Minibinder changes against a bacterial ECF-type sigma factor

The target is a bacterial RNA polymerase ECF-type sigma factor, or possibly one domain of it: MAGPDPQERFLALLEDHRRILYKVARAYGRTAEDRDDLVQETIVQLWRSFSRYDARFRFSTWMYRIALNVAISFQRREGTRRQHVSPLGPGVLKAVGTVEEPTGDVARLYGAIARLDSLNKALAMLYLDGHSHVEIAEVLGITATNVATRIGRLKDKLRNELLQDDALEGTKT

The starting binder is a 70-residue minibinder: MSKKKKEKLEALIREMFRLAEKSGNKSLFKAAKKLERELEKGSESLDDAIWRAKTMLRIWRYKRREKRKQ

Predicted structure:
């Protein structure tokens, strides 16, 4: 039996978690217009799926699952080998949530993440946001063991890129 | 600059009311009323309110388009 107005409840939850929409859209959308379109398409899908949302589980986890699936599908429809996957904003976070511009190692880290394929980019974003391997597995639809393996490779890849840059700067001792 | 954003939001709110009355959609009507009250209070970012109004209209238009296909 439906409780109070489900659209009102949906909009309240969406507003509380809407930073997820912006984060995903900036990672996957090439232009400001593409990012707006992606956000709006994601909201439509979230709303369509909301009747199946189980409130015993975190809304953010459910929302990420749908938002990432929409973003990947969006790229495929827009010709995914074009510049839609390219890091449009150098640094996914440059305008999003900080008054301070990422510099040095942080900027290099986000640049490396932007160059990852769609699955590994999603995995990196979820990992850096502090999600557990089990949560990441649930969002991405892969096993927790597979998540652990991919995270290990991701860490090594990012470490090697940062160490290579540090060696060029002469910070290795 | 603020004047143009306020006018844009007011136009979006008017469109939301018109479509809600035409379709009988009570949730859309309630959302338009809430936006109208928040605009009068000045308690919400105009950019955020515009985003929300556009998003709700996008959802409504999508739903109407899907019904016409069926």

The site is a largely helical face of the target, where hydrophobic Leu11, Leu21, Ile43, Val44 and Trp47 lie among polar Glu15, Arg18, Gln40 and Arg48. The starting binder meets it with its third helix, from Asp48 to Lys63. All structures and shifts in binding described here are computed, and none is measured. Each mutant is built on and compared with the baseline, the best design up to that point. Changes always refer to binder residues.

Basically, Ser27→Arg, Trp51→Phe, Arg52→Glu and Tyr62→Trp together push predicted binding downward. In the baseline, Trp51 rests against the target's Arg18, Leu21, Val39 and Ile43, Arg52 forms a salt bridge with target Glu15, and Tyr62 hydrogen-bonds to target Arg48. The mutant cannot be placed reliably on the target. Setting a glutamate opposite Glu15 is a plausible cost, though no change is isolated.

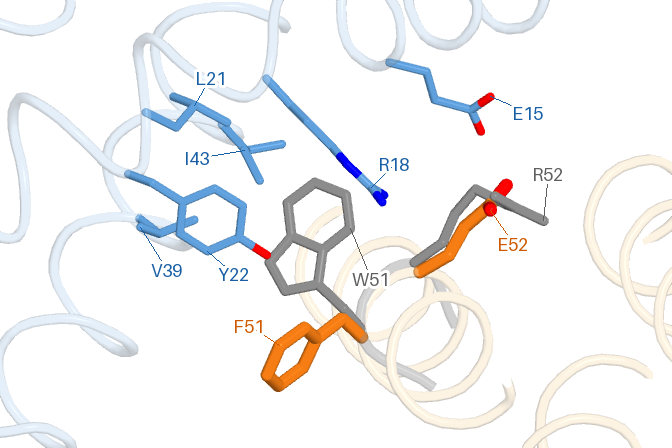
Trp51→Phe and Arg52→Glu overlaid on the baseline pose near Glu15, Arg18 and Leu21, with old side chains gray, new ones orange and target residues blue. These views use one predicted model apiece and draw its polar contacts as dashes; some don't hold up in repeat predictions, and the text doesn't count them.

If Asn25→Phe, Ser27→Val, Lys30→Leu and Lys63→Ile are made, the binder is predicted to bind the target worse. Loop residue Asn25 and second-helix Ser27 only graze the target, Lys30 has no lasting partner, and Lys63 lies against target Trp47. The mutant's pose is uncertain. All these changes trade polar groups for hydrophobic ones, which may be unhelpful where there is little target surface to cover them.

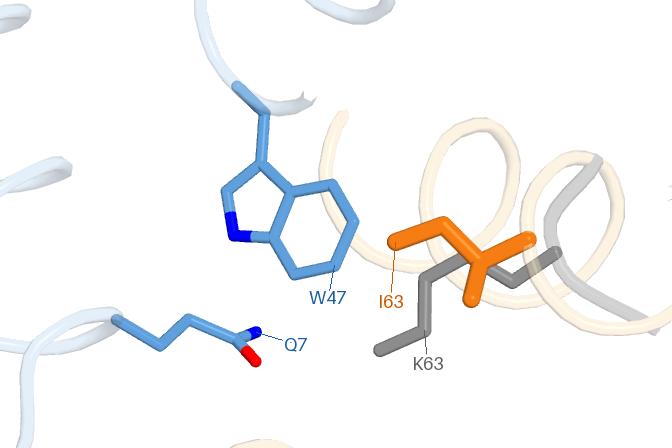
Lys63→Ile overlaid on the baseline pose near target Gln7 and Trp47.

Where Arg58→Glu is made, this binder's computed affinity slips. Arg58, on the third helix, leans against the target's Gln40, and with glutamate there no dependable complex emerges. No salt bridge is at stake, so the shorter reach or the reversed charge could be responsible.

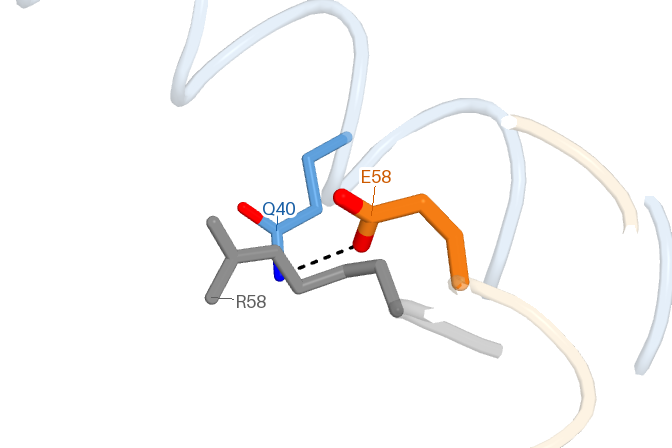
Arg58→Glu beside target Gln40.

The next mutant combines Lys30→Ala, Asp48→Leu, Trp51→Phe and Arg52→Glu, and its predicted classification is affinity-reducing. The baseline's Asp48 and Arg52 form salt bridges with the target's Arg18 and Glu15, and neither replacement can do the same. Losing both pairs may matter, but the mutant's placement is too uncertain to show it.

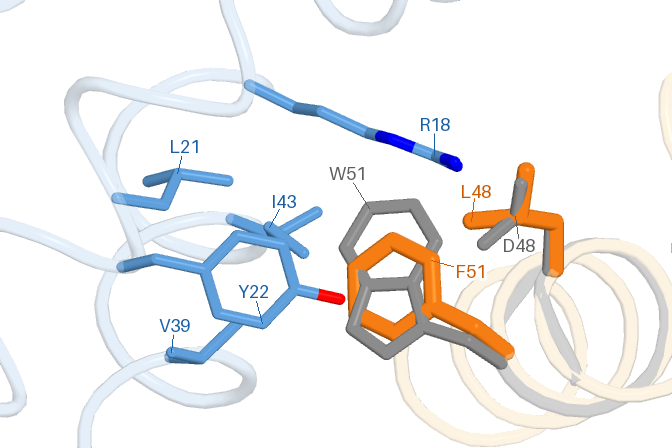
Trp51→Phe and Asp48→Leu overlaid on the baseline pose near target Arg18, Leu21 and Tyr22.

The likely effect of Ser27→Tyr, Trp51→Leu, Thr55→Ile and Ile59→Trp is that binding gets weaker. Positions 51, 55 and 59 line one face of the third helix, and in the baseline each touches target Ile43, with Ile59 also reaching target Trp47. The mutant finds no convincing pose. Shrinking one end of this row while enlarging the rest may spoil its fit.

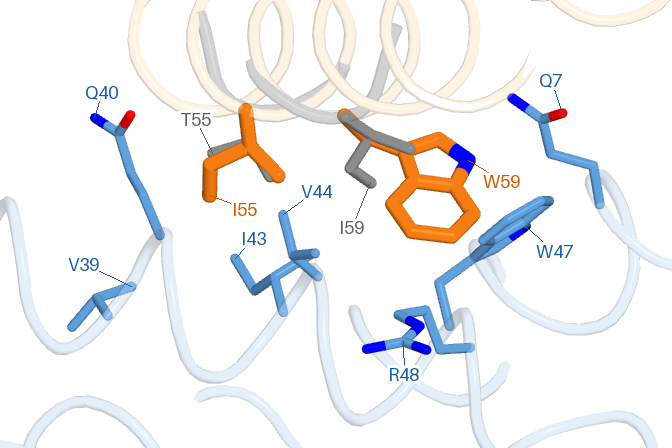
Ile59→Trp and Thr55→Ile overlaid on the baseline pose near target Ile43, Val44 and Trp47.

Basically, Trp51→Phe on its own pushes predicted binding upward. The smaller ring keeps the target's Arg18 and Leu21, leaves Val39 and Ile43, and picks up Leu14, Glu15 and Tyr22. The binder's Ile59 gains target Gln7, while Thr55 loses target Ile43. Phenylalanine seems to seat better along the helix bearing Leu14 and Leu21, and the earlier losses that included it probably stem from the accompanying changes. This mutant becomes the baseline.

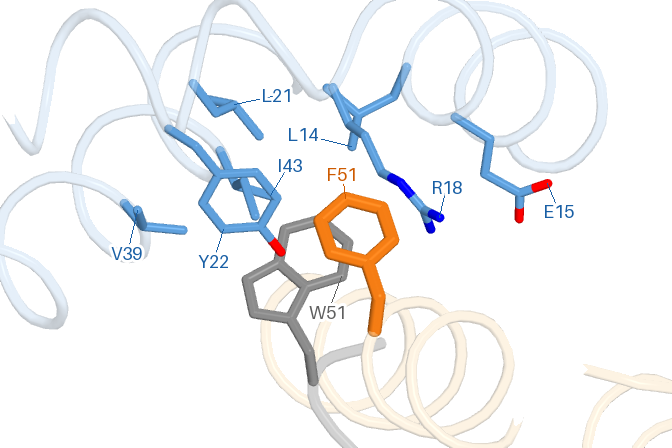
Trp51→Phe among target Leu14, Glu15, Arg18, Leu21 and Tyr22.

If Phe51→Tyr and Lys63→Thr are made, the binder is expected to bind the target much worse. Phe51 sits against the target's Leu14 and Leu21, while Lys63 now hydrogen-bonds to target Gln7 as well as touching Trp47. The mutant has no trustworthy pose. A hydroxyl may be unwelcome among the leucines, and threonine may be too short to do the lysine's job; either could account for the drop.

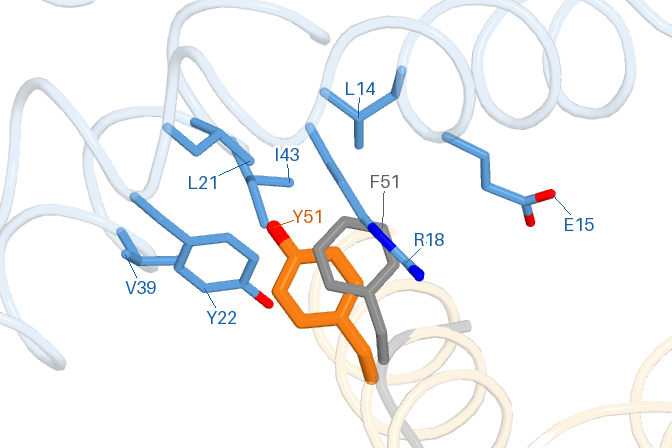
Phe51→Tyr overlaid on the baseline pose near target Leu14, Arg18 and Leu21.

Where Arg52→His and Tyr62→His are made, this binder's modelled affinity falls sharply. Arg52 pairs with target Glu15, and Tyr62 spreads over the target's Val44, Trp47 and Arg48, hydrogen-bonding to the last. The mutant's position on the target is unresolved. Histidine is shorter than either residue and mostly uncharged, so it probably stands in poorly at one or both sites.

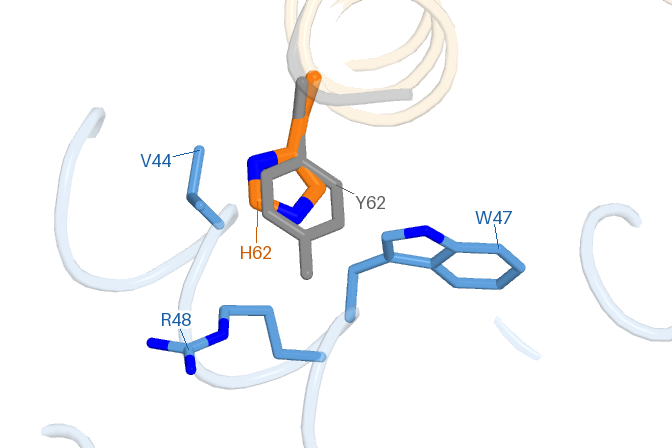
Tyr62→His overlaid on the baseline pose near target Val44, Trp47 and Arg48.

For the mutant with Asp48→Ser and Thr55→Val, the predicted classification is strongly affinity-enhancing. Position 48 trades its salt bridge with target Arg18 for a hydrogen bond to target Glu15. Thr55 touches only the target's Leu11, whereas Val55 reaches Leu11, Leu14 and Ile43, and the binder's Arg58 adds target Val44. Replacing a hydroxyl with a methyl should suit this hydrophobic patch, and serine removes a negative charge near Glu15. The credit cannot be divided, and both changes enter the baseline.

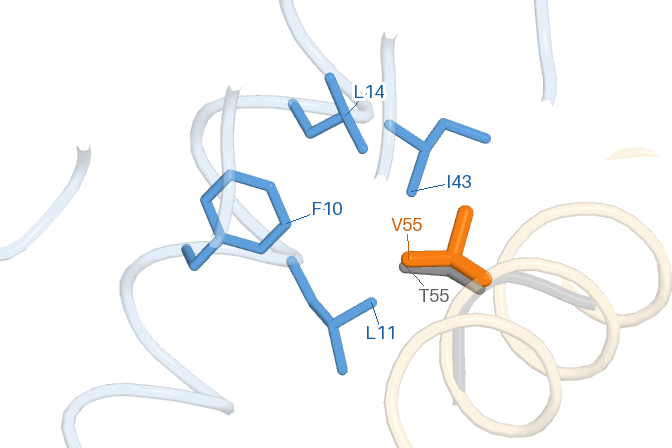
Thr55→Val near target Phe10, Leu11, Leu14 and Ile43, with the old binder overlaid on the new pose.

The likely effect of Arg61→Glu is that binding gets weaker. Neither side chain makes lasting contact with the target from this third-helix position, yet neighboring Tyr62 loses its hydrogen bond to target Arg48. The effect appears indirect, and the contacts do not show how it arises.

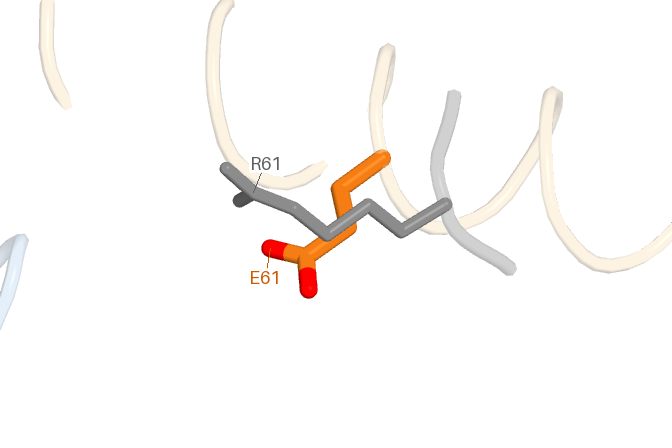
Arg61→Glu, with no target residue near enough to draw.

Basically, Asp47→Lys pushes predicted binding steeply downward. The binder's Asp47 only brushes the target's Arg18 and Val96, lysine still brushes Arg18, and the binder's Ile59 loses target Gln7. These small differences hardly explain so large a drop. Charge might, since a negative group near Arg18 becomes a positive one, and electrostatics acts without close packing.

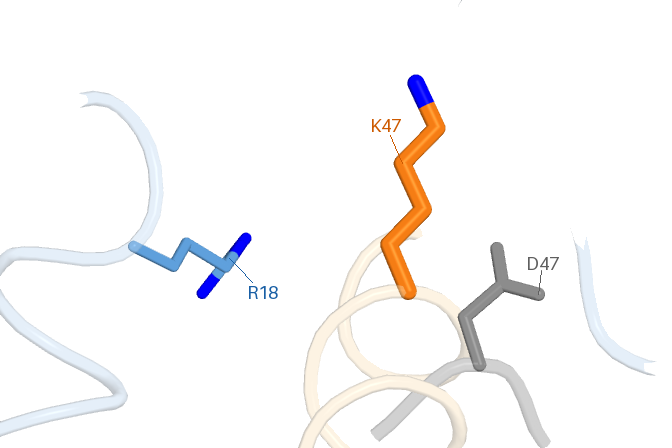
Asp47→Lys beside target Arg18.

If Ser27→Thr, Ala31→Ile, Trp60→His and Arg61→Glu are made, the binder is predicted to bind the target better. The second helix now joins the interface. Where Ser27 only skims target Asp5, Thr27 hydrogen-bonds to it and nestles against both Asp5 and Gln7. Ile31 reaches the target's Glu8 and Leu11, where alanine has no steady partner. The binder's Lys30 gains a salt bridge with Glu8 and Arg52 gains Leu11, although Lys63 lets go of Gln7 and Trp47.

Positions 60 and 61 stay clear of the target, and Arg61→Glu alone lowers predicted binding, so the second-helix changes are the likelier source of the gain, though neither is isolated. All four are carried into the baseline.

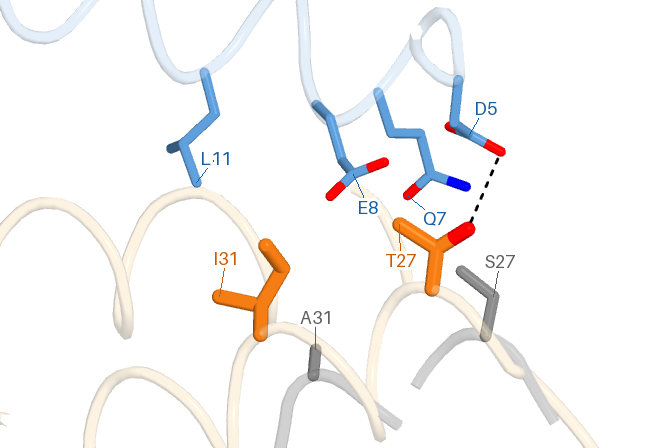
Ser27→Thr and Ala31→Ile beside target Asp5, Gln7, Glu8 and Leu11.

Where Asn25→Arg, Ser48→Ala, Phe51→Arg and Arg52→Pro are made, this binder's computed affinity drops a long way. In the baseline, Ser48, Phe51 and Arg52 all meet target Glu15, and Phe51 also covers Leu14, Arg18 and Leu21. No credible pose is found for the mutant. Alanine lacks the hydrogen-bonding hydroxyl, arginine brings a like charge toward Arg18, and proline tends to break helices, so several causes are possible.

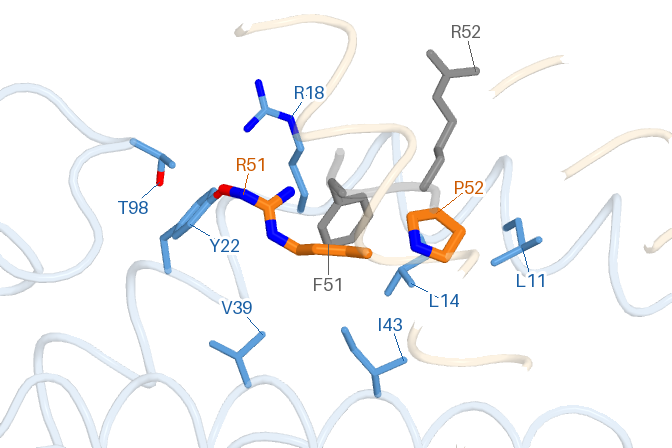
Phe51→Arg and Arg52→Pro near target Leu11, Leu14, Arg18 and Tyr22.

For the Tyr62→Trp mutant, the predicted classification is strongly affinity-reducing. Tyrosine lies across the target's Val44, Trp47 and Arg48 and hydrogen-bonds to Arg48, while the mutant cannot be positioned with any certainty. Tryptophan is bulkier and lacks the hydroxyl, which suggests that this spot depends on ring shape, the hydrogen bond or both.

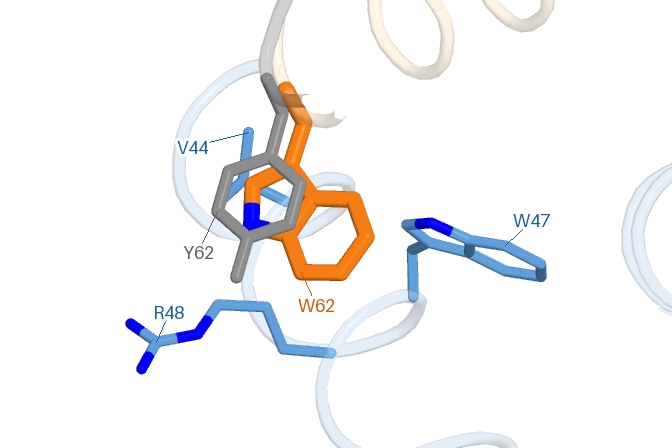
Tyr62→Trp beside target Val44, Trp47 and Arg48.

The likely effect of Arg52→Asn is that binding gets weaker. Arginine lies along the target's Leu11 and Glu15 and forms a salt bridge with the latter, whereas asparagine manages only a hydrogen bond to Glu15. The binder shifts, with Thr27 gaining close contact with target Glu8 and Lys30 losing it. A short, neutral side chain apparently cannot replace arginine's reach and charge.

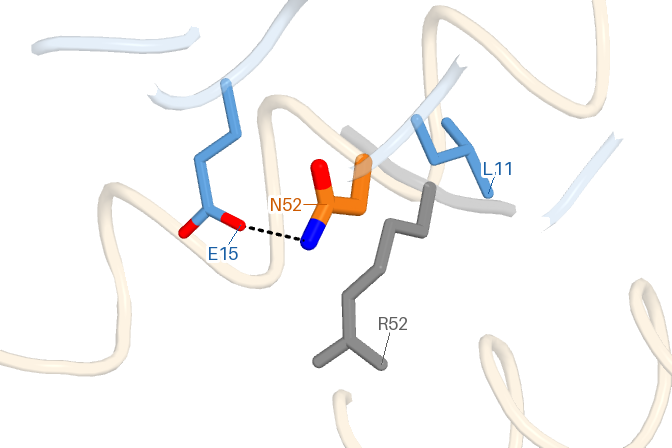
Arg52→Asn beside target Leu11 and Glu15.

Basically, Asn25→Arg, Asp47→Asn, Arg52→Ala and Tyr62→Phe together push predicted binding far downward. The changes remove the negative charge near target Arg18, the side chain that pairs with target Glu15, and the hydroxyl available to target Arg48. The mutant's pose is unreliable, and the loss cannot be assigned to any one change.

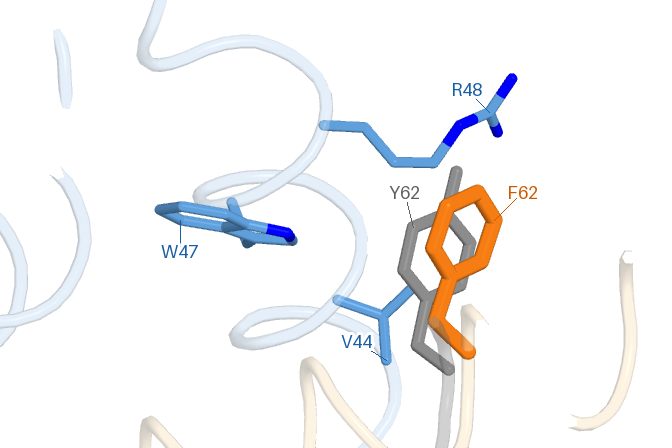
Tyr62→Phe overlaid on the baseline pose near target Val44, Trp47 and Arg48.

The best design overall carries Ser27→Thr, Ala31→Ile, Asp48→Ser, Trp51→Phe, Thr55→Val, Trp60→His and Arg61→Glu. It is predicted to bind far better than the starting binder, with a confidently modelled interface.

Its sequence is: MSKKKKEKLEALIREMFRLAEKSGNKTLFKIAKKLERELEKGSESLDSAIFRAKVMLRIHEYKRREKRKQ

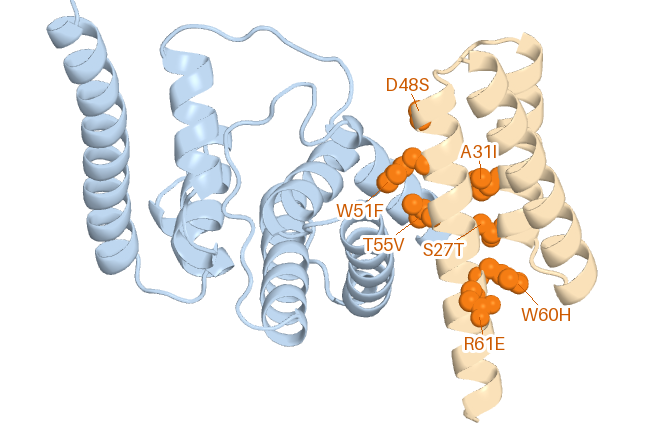
The whole final complex, with the target pale blue, the binder pale orange and side chains that differ from the start as orange spheres.

The predictions favor a hydrophobic row on the binder's third helix: Phe51 against the target's Leu14 and Leu21, Val55 against Leu11, Leu14 and Ile43, Met56 against Gln7 and Leu11, and Ile59 against Phe10 and Trp47. Around it they favor a long, positive Arg52 and a small, polar Ser48 facing target Glu15, Arg58 along target Gln40, Ile43 and Val44, and Tyr62 hydrogen-bonded to target Arg48. On the second helix, polar Thr27, positive Lys30 and hydrophobic Ile31 extend the interface to the target's Asp5, Glu8 and Leu11. The preferences at 27, 31, 48 and 55 rest on combined changes.

The clearest things for a binder to avoid, according to the predictions, are lysine at 47, a short neutral residue such as asparagine at 52, glutamate at 58 and tryptophan at 62. At 51, phenylalanine is preferred to the larger tryptophan. Glu61 is unfavorable when tried alone, so its presence in the final design is no reason to copy it.